Substitutions in a nanobody against a viral junction-resolving enzyme

The surface this nanobody covered was a patch of beta strands and neighbouring helices, with both nonpolar and charged side chains, on the crossover junction endodeoxyribonuclease of Sulfolobus islandicus rod-shaped virus 1. All complexes were predicted, and effects on binding came from scoring their interfaces, not from measurement.

Target sequence: MNIRQSGKYYEYKTLEILEKNGFKALRIPVSGTGKQALPDLIATKNNTIYPIEVKSTSKDVVTVRNFQIEKLFKFCEIFNFCECHPLVTVYYKKYKIVIVYELSQDVRTKEKIKFKYGINS

Starting nanobody: EVQLVESGGGLVKPGGSLRLSCAASGFTNSKGDMAWFRQAPGKEREFVSKIDSDGSTDYADSVKGRFTISRDNAKNSLYLQMNSLRAEDTAVYYCARFYFEGFSSKLIWGQGTLVTVSS

Structure prediction before any mutation:
């Protein structure tokens, strides 16, 4: 398994998809290191900033821990002059697609959040 | 309202061919990736092929060389040419489209069209 390819590669794939869909986006190098974790990506569209945690999985499900979610909300607290909405993106390897999940405030109290690939309801 | 409607499924003998169509309506642009998936009885839905708005394609290993995906952005239509069909290709085939709504994205599914490959 190529750990470097699986992490950085999926971040760049996610950037590509976001830009095709009207976002301006960039990758934050060395995110998740140091005292204050940074988002993997930052994107903008219209008047809104999107801090993003990027995940990939070979399964139909991924579990994201609270600290990975909370860092995005804390990042948004710095930007009080515009809308800021945290996102989790999941690259489902089996399907070669990225799904973008918007996070609401109520997930901040949960220890874990599960994102599942499924049929649109 | 966004909708995907598949057609072209049917009964075909091994080695035969079918062409599936998917008509998309209600989308505000033609830029989303489109894909075919399939689900055989008792199995999980699996990826078949994907085509992006720039025409780049990708295929599952099991269909590579036999199936060809294409799209017509002016008609909002997706196609799957299936050649050299085998019994294991029997499944309900679903059209799918990546679609942004507000701040998030969805994979929108059609209702499916049945392909049966049998002698």
């Amino acid at each position: 398994m190529n750990i470097r390819q699986s992490g950085k590669y999926y971040e760049y794939k996610t950037l590509e998809i976001l830009e095709k869909n009207g976002f301006k986006a960039l990758r934050i190098p060395v995110s998740g290191t140091g005292k204050q974790a940074l988002p993997d990506l930052i994107a903008t569209k219209n008047n809104t900033i999107y801090p993003i945690e990027v995940k990939s999985t070979s399964k139909d499900v991924v579990t994201v821990r609270n600290f990975q979610i909370e860092k995005l909300f804390k990042f948004c607290e710095i930007f009080n002059f515009c809308e800021c909405h945290p996102l989790v993106t999941v690259y489902y390897k089996k399907y070669k697609i990225v799904i973008v999940y918007e996070l609401s405030q109520d997930v901040r109290t949960k220890e874990k959040i599960k994102f599942k690939y499924g049929i649109n309801s | 309202e966004v909708q995907l409607v598949e057609s072209g499924g049917g009964l075909v003998k091994p080695g035969g061919s079918l062409r599936l169509s998917c008509a998309a309506s209600g989308f505000t642009n033609s830029k989303g990736d489109m894909a075919w998936f399939r689900q055989a009885p008792g199995k999980e839905r699996e990826f078949v092929s994907k085509i992006d708005s720039d025409g780049s394609t990708d295929y599952a290993d099991s269909v590579k060389g036999r199936f060809t995906i294409s799209r017509d952005n002016a008609k909002n239509s997706l196609y799957l040419q299936m050649n050299s069909l085998r019994a294991e290709d029997t499944a309900v085939y679903y059209c799918a489209r990546f679609y942004f709504e507000g701040f998030s994205s969805k994979l929108i599914w059609g209702q499916g069209t049945l392909v049966t490959v049998s002698s």

Numbering runs sequentially along each chain rather than following an antibody scheme. Each step was made on the current lead, initially the starting nanobody, and compared with it.

Step 1 was Lys31Asp in CDR1, where the lysine had only grazed the target's Lys20. Predicted binding was essentially unchanged, and the substitution was dropped. An acid near a lysine might have looked attractive, but there was no reliable pose to show whether they paired.

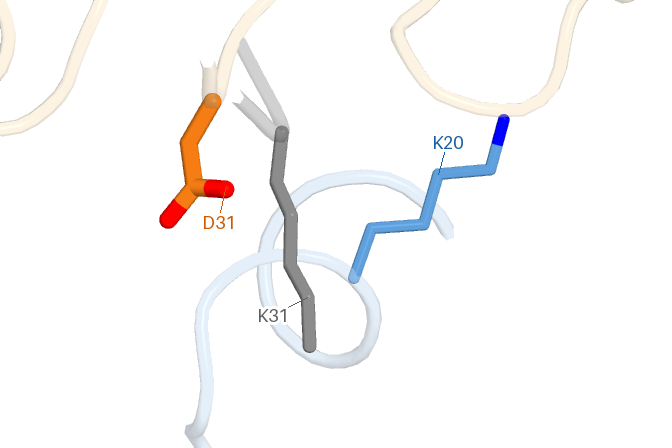
Lys31Asp beside target Lys20, with the old side chain in gray, the new one in orange and target residues in blue. Here and below, any dashes link polar atoms that lie close in one sampled model; the description keeps to bonds found in a majority of the models.

Step 2, Lys106Arg in CDR3, replaced a lysine that brushed the target's Ile99 and Asn120. It scored level with the current lead and was not kept. The pose was uncertain, though keeping the charge at a marginal contact plausibly changed little.

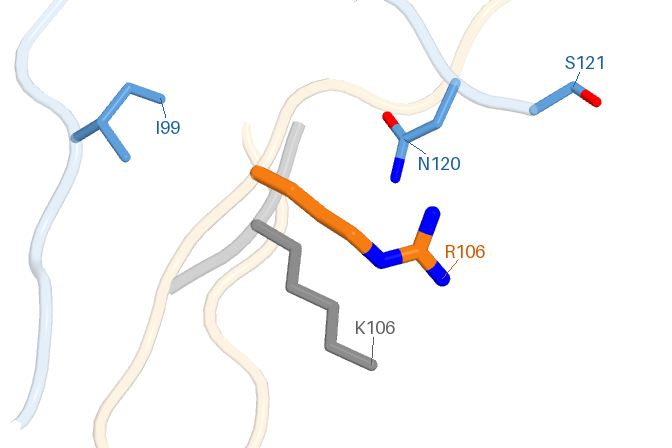
Lys106Arg with target Ile99, Asn120 and Ser121.

Step 3 was Phe100Tyr, at a CDR3 ring that rested against the target's Asn21, Phe23 and Val100. There was neither a predicted gain nor a loss, so phenylalanine stayed. The added hydroxyl seemed tolerated, but the model was too uncertain to place it.

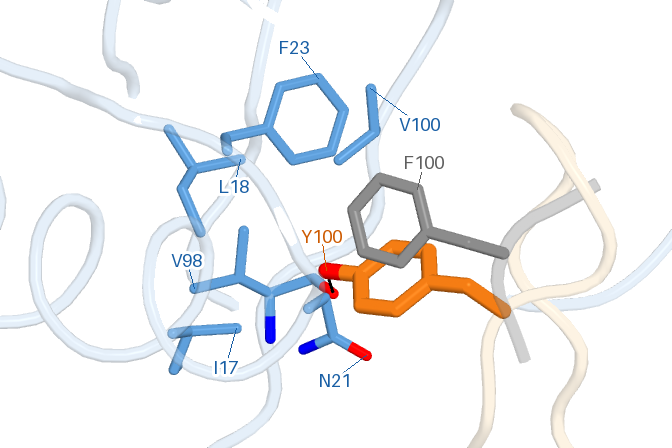
Phe100Tyr among target residues including Asn21, Phe23 and Val100.

Step 4 combined Asp58Asn in CDR2 with Phe103Pro and Ser104Pro in CDR3. Asp58 had formed a salt bridge with target Lys96, Phe103 had lain against target Tyr50, His85 and Glu102, and Ser104 had skimmed target Val100 and Glu102. The result was a large predicted gain, and this became the current lead.

Asn58 hardly reached Lys96, Pro103 settled against target Phe23, Tyr50, Leu87 and Val100, and Pro104 remained peripheral. The binder's Phe37 and Phe98 picked up target Tyr117, while its Asp52 lost a salt bridge to target Lys20. Proline restricts the backbone and may have fitted the loop to this nonpolar patch, but this step alone could not apportion the credit.

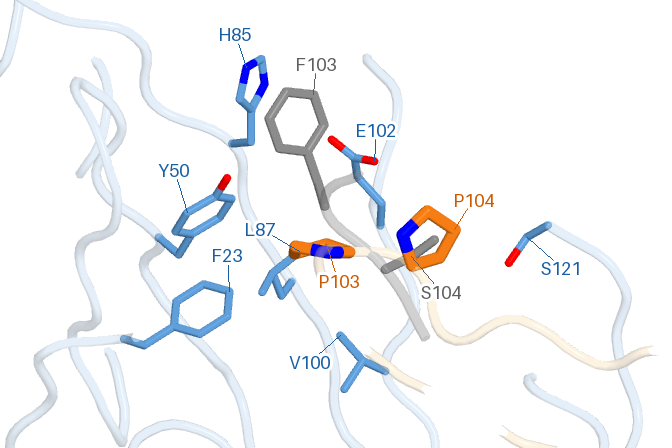
Phe103Pro and Ser104Pro with target residues including Phe23, Tyr50, Leu87 and Val100.

Step 5, Asn58Asp, restored the acid where asparagine lightly touched target Lys96. It was predicted to weaken binding, and Asn58 was retained. Salt bridges to target Lys96 and Lys20 returned, but the binder's Phe37 and Phe98 lost target Tyr117, and Phe98 also lost target Ile97. Asn58 therefore contributed to the earlier gain, perhaps because the charge pairs came at the expense of better packing.

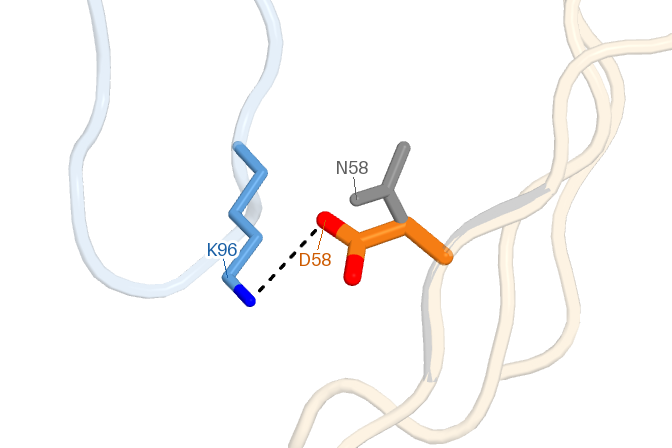
Asn58Asp near target Lys96, with the old binder laid onto the new pose.

Step 6 was Ser105Ile in CDR3. The serine had contacted target Ile99 and Val100, hydrogen bonding to the Val100 backbone through both its own backbone and its hydroxyl. The variant probably scored below the current lead and was set aside. In a shifted pose, isoleucine reached target Phe23, Tyr50, Leu87 and Val100 and made a backbone hydrogen bond to Glu102. Both bonds to Val100 were gone, and the extra nonpolar contact apparently did not repay them.

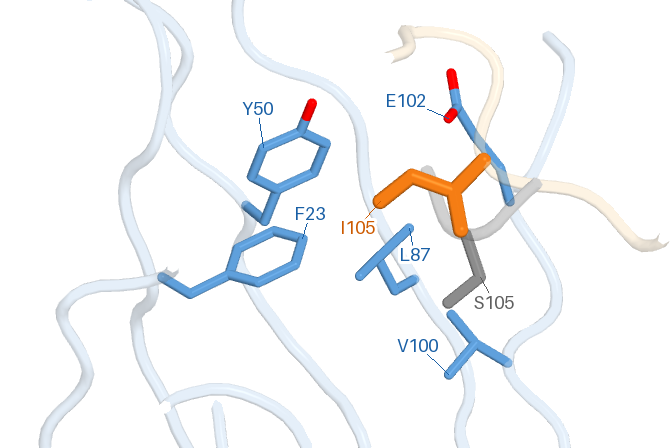
Ser105Ile with target Phe23, Tyr50, Leu87, Val100 and Glu102, the old binder overlaid on the new pose.

Step 7, Leu107Glu, changed a CDR3 leucine lying against target Gly118. Predicted binding held steady, and leucine stayed. The glutamate hydrogen bonded to target Asn120 and the binder's Glu44 paired with target Lys116, while its Phe98 lost target Ile97. These changes may have roughly cancelled.

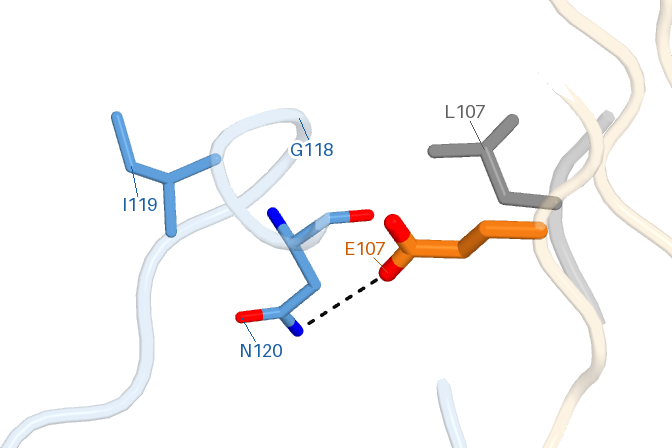
Leu107Glu with target Gly118, Ile119 and Asn120.

Step 8 was Pro104Ser, reverting a proline in glancing contact with target Val100 and Glu102. The two versions scored alike, so the current lead stood. Serine hydrogen bonded to the Glu102 backbone, while some aromatic packing elsewhere disappeared. Pro104 thus appeared dispensable for the gain in step 4.

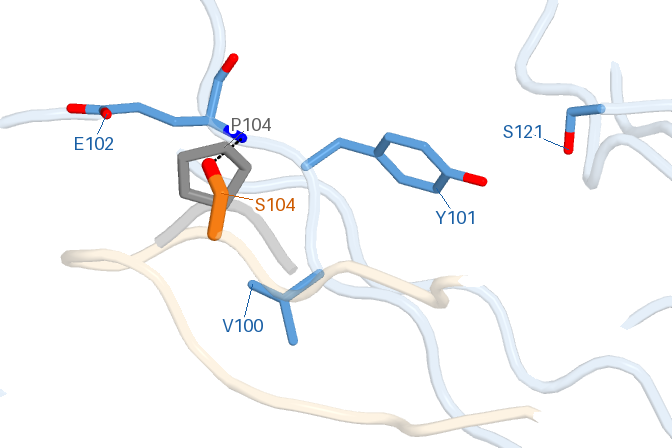
Pro104Ser with target Val100, Tyr101, Glu102 and Ser121.

Step 9 tried Pro104Thr at the same lightly engaged position. This made no appreciable difference to predicted binding and was not carried forward. The pose moved, and threonine lay against target Val100, Tyr101 and Glu102. With three residues performing similarly, the position looked permissive, at least for small side chains.

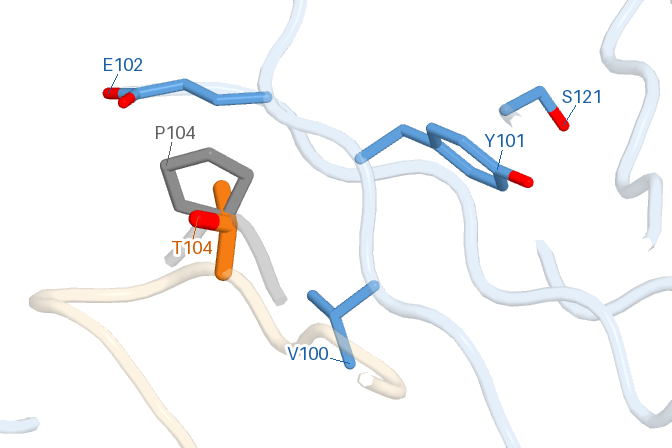
Pro104Thr with target Val100, Tyr101, Glu102 and Ser121.

Step 10 was Asp33Trp in CDR1, where aspartate had scarcely met target Ile97. The substitution was predicted to impair binding and was discarded. Tryptophan contacted target Ile99 and hydrogen bonded to the Val98 backbone, but the binder shifted. Its Phe98 lost target Ile97 and Tyr117, and its Phe100 lost target Asn21, suggesting that making room for the large ring disturbed CDR3.

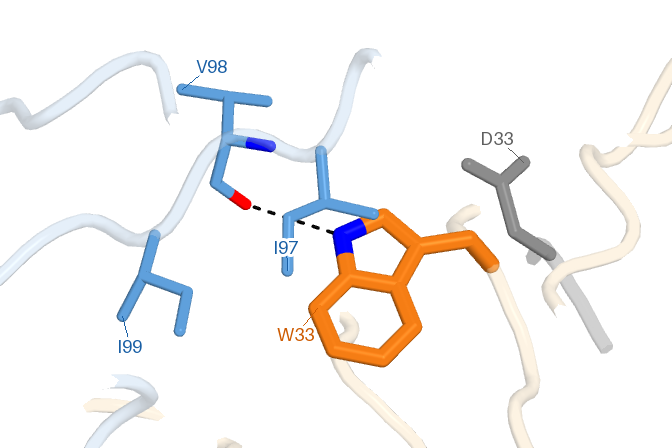
Asp33Trp with target Ile97, Val98 and Ile99.

Step 11, Ser105Leu, again replaced the serine bonded to the backbone of target Val100. It scored far below the current lead, which was kept. No dependable pose emerged, but together with the isoleucine result this suggested that the site favored a small hydrogen-bonding side chain over hydrophobic bulk.

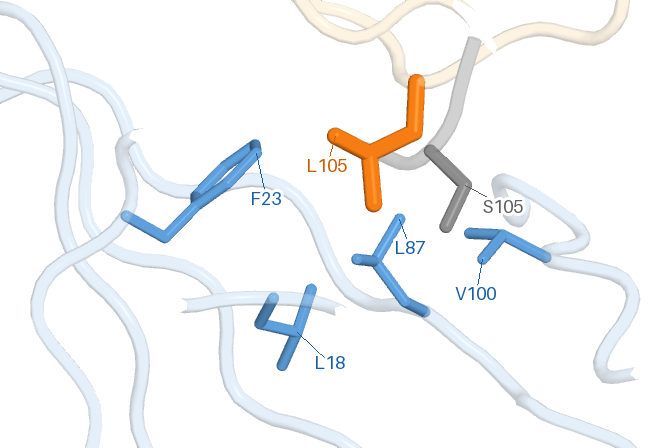
Ser105Leu with target Leu18, Phe23, Leu87 and Val100, the old binder overlaid on the new pose.

Step 12 was Phe98Asp, at a CDR3 ring nestled against target Ile97, Ile99 and Tyr117. A predicted loss followed, and the variant was dropped. Aspartate found no consistent partner, the pose shifted, and the binder's Phe100 came away from target Leu18 and Phe23. A short, charged side chain was probably a poor match for this nonpolar surface.

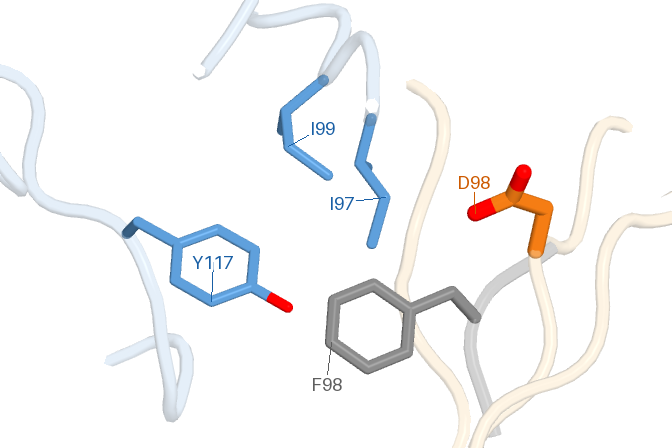
Phe98Asp with target Ile97, Ile99 and Tyr117.

Step 13, Phe98His, replaced the same ring on target Ile97, Ile99 and Tyr117. It was predicted to improve binding slightly and became the current lead. Histidine kept both isoleucine contacts but not the tyrosine, and the binder's Asn58 gained a hydrogen bond to target Lys96. Unlike aspartate, histidine may have added polarity while preserving enough of a flat packing face.

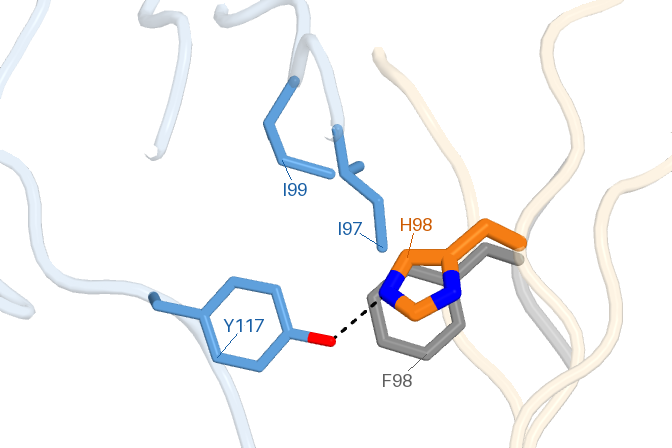
Phe98His with target Ile97, Ile99 and Tyr117.

Step 14 was Glu101Tyr in CDR3, where the glutamate's backbone had hydrogen bonded to target Lys45. The variant scored above the current lead and replaced it. Tyrosine made no persistent target contact, so direct interactions did not explain the gain. Elsewhere, the binder's Glu44 left the like-charged target Asp60 and paired with target Lys94, its Asp52 regained target Lys20, and its Phe47 moved from target Tyr95 to Lys96. The benefit may have been indirect, through loop shape or overall charge.

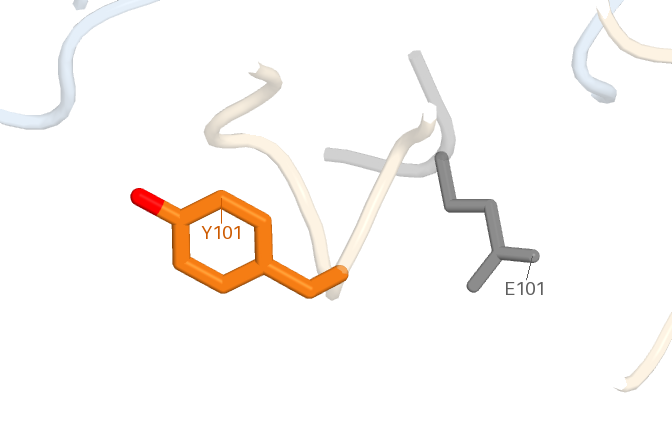
Glu101Tyr with the old binder laid onto the new pose and no target residue near enough to draw.

Step 15 combined Asp33Gln, Lys50Arg and Phe100Leu. Asp33 had no stable contact, Lys50 in CDR2 just reached target Lys96, and Phe100 covered target Ile17, Asn21, Phe23 and Val100. Together they were predicted to weaken binding, and none was kept.

Gln33 met target Ile97 and Arg50 bonded to the backbone of target Lys96, but Leu100 did not reach Ile17. The binder also lost the Asp52 salt bridge and a hydrogen bond from His98 to the backbone of target Val98, and its Glu44 again sat near target Asp60. Any of these could have mattered, and no single substitution could be blamed.

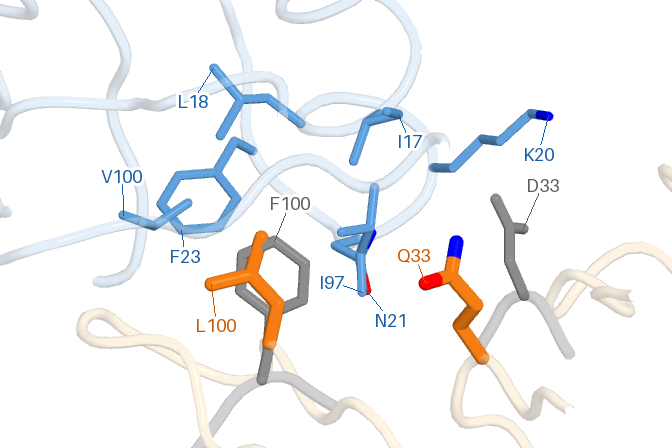
Phe100Leu and Asp33Gln with target residues including Ile17, Asn21, Phe23, Ile97 and Val100.

Step 16 was Leu107Tyr. In the current lead, this leucine lay against target Ile97 and Tyr117, with a backbone hydrogen bond to the latter. The predicted loss was large, and leucine was retained. Without a trustworthy pose the cause remained unclear. Since flexible glutamate had been tolerated in an earlier lead, the bulky, rigid ring was a likelier problem than polarity.

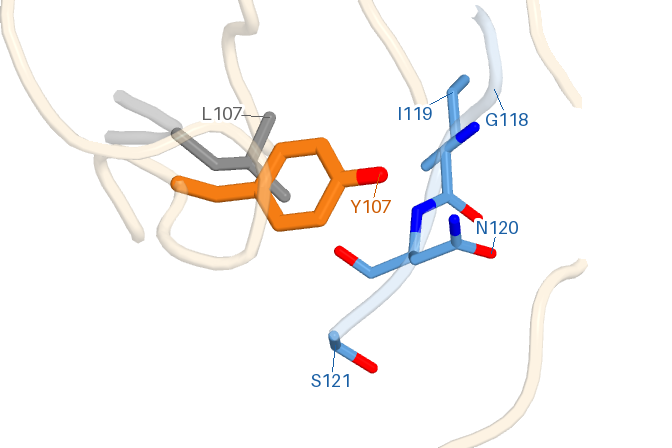
Leu107Tyr with target Gly118, Ile119, Asn120 and Ser121, the old binder overlaid on the new pose.

The best design overall came from step 14 and carried Asp58Asn, Phe98His, Glu101Tyr, Phe103Pro and Ser104Pro. It scored far above the starting nanobody, with moderate confidence in its predicted interface.

Final nanobody: EVQLVESGGGLVKPGGSLRLSCAASGFTNSKGDMAWFRQAPGKEREFVSKIDSDGSTNYADSVKGRFTISRDNAKNSLYLQMNSLRAEDTAVYYCARHYFYGPPSKLIWGQGTLVTVSS

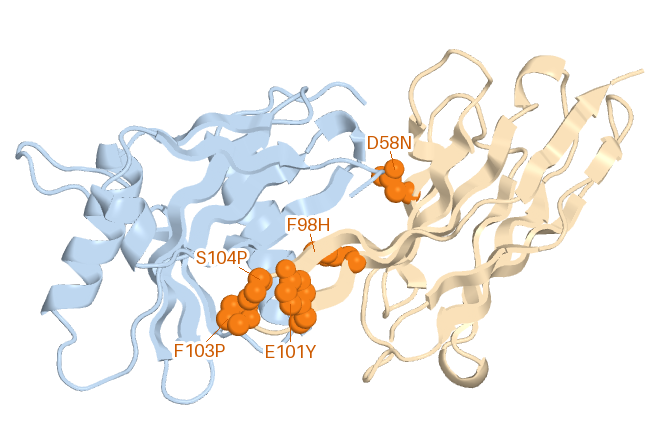
The whole final complex, with the target in pale blue, the binder in pale orange and side chains that differ from the start as orange spheres.

On this target, the predictions favored a CDR3 that combined nonpolar packing with hydrogen bonds to the target's strand backbone. That meant a small serine at 105 bonded to target Val100, and a ring at 98, with histidine bonding to target Val98 in the final model. An aromatic residue at 100 covered the patch around target Phe23, and Leu107 lay on target Ile97 and Tyr117. Pro103 met target Tyr50 and Leu87, although it was never tested alone. Around the loop, the binder's framework residues Phe37, Arg45, Phe47 and Trp109 contacted target Tyr95, Lys96, Tyr117 and Ile119, while its Glu44 and Asp52 paired with target Lys94 and Lys20.

The predictions also preferred asparagine at binder position 58 and tyrosine at 101 over the original acids, and were indifferent to the substitutions tried at 31, 104 and 106. They argued against large rings at 33 and 107, aspartate at 98 and hydrophobic bulk at 105, and against adding a salt bridge or hydrogen bond at the cost of existing CDR3 packing.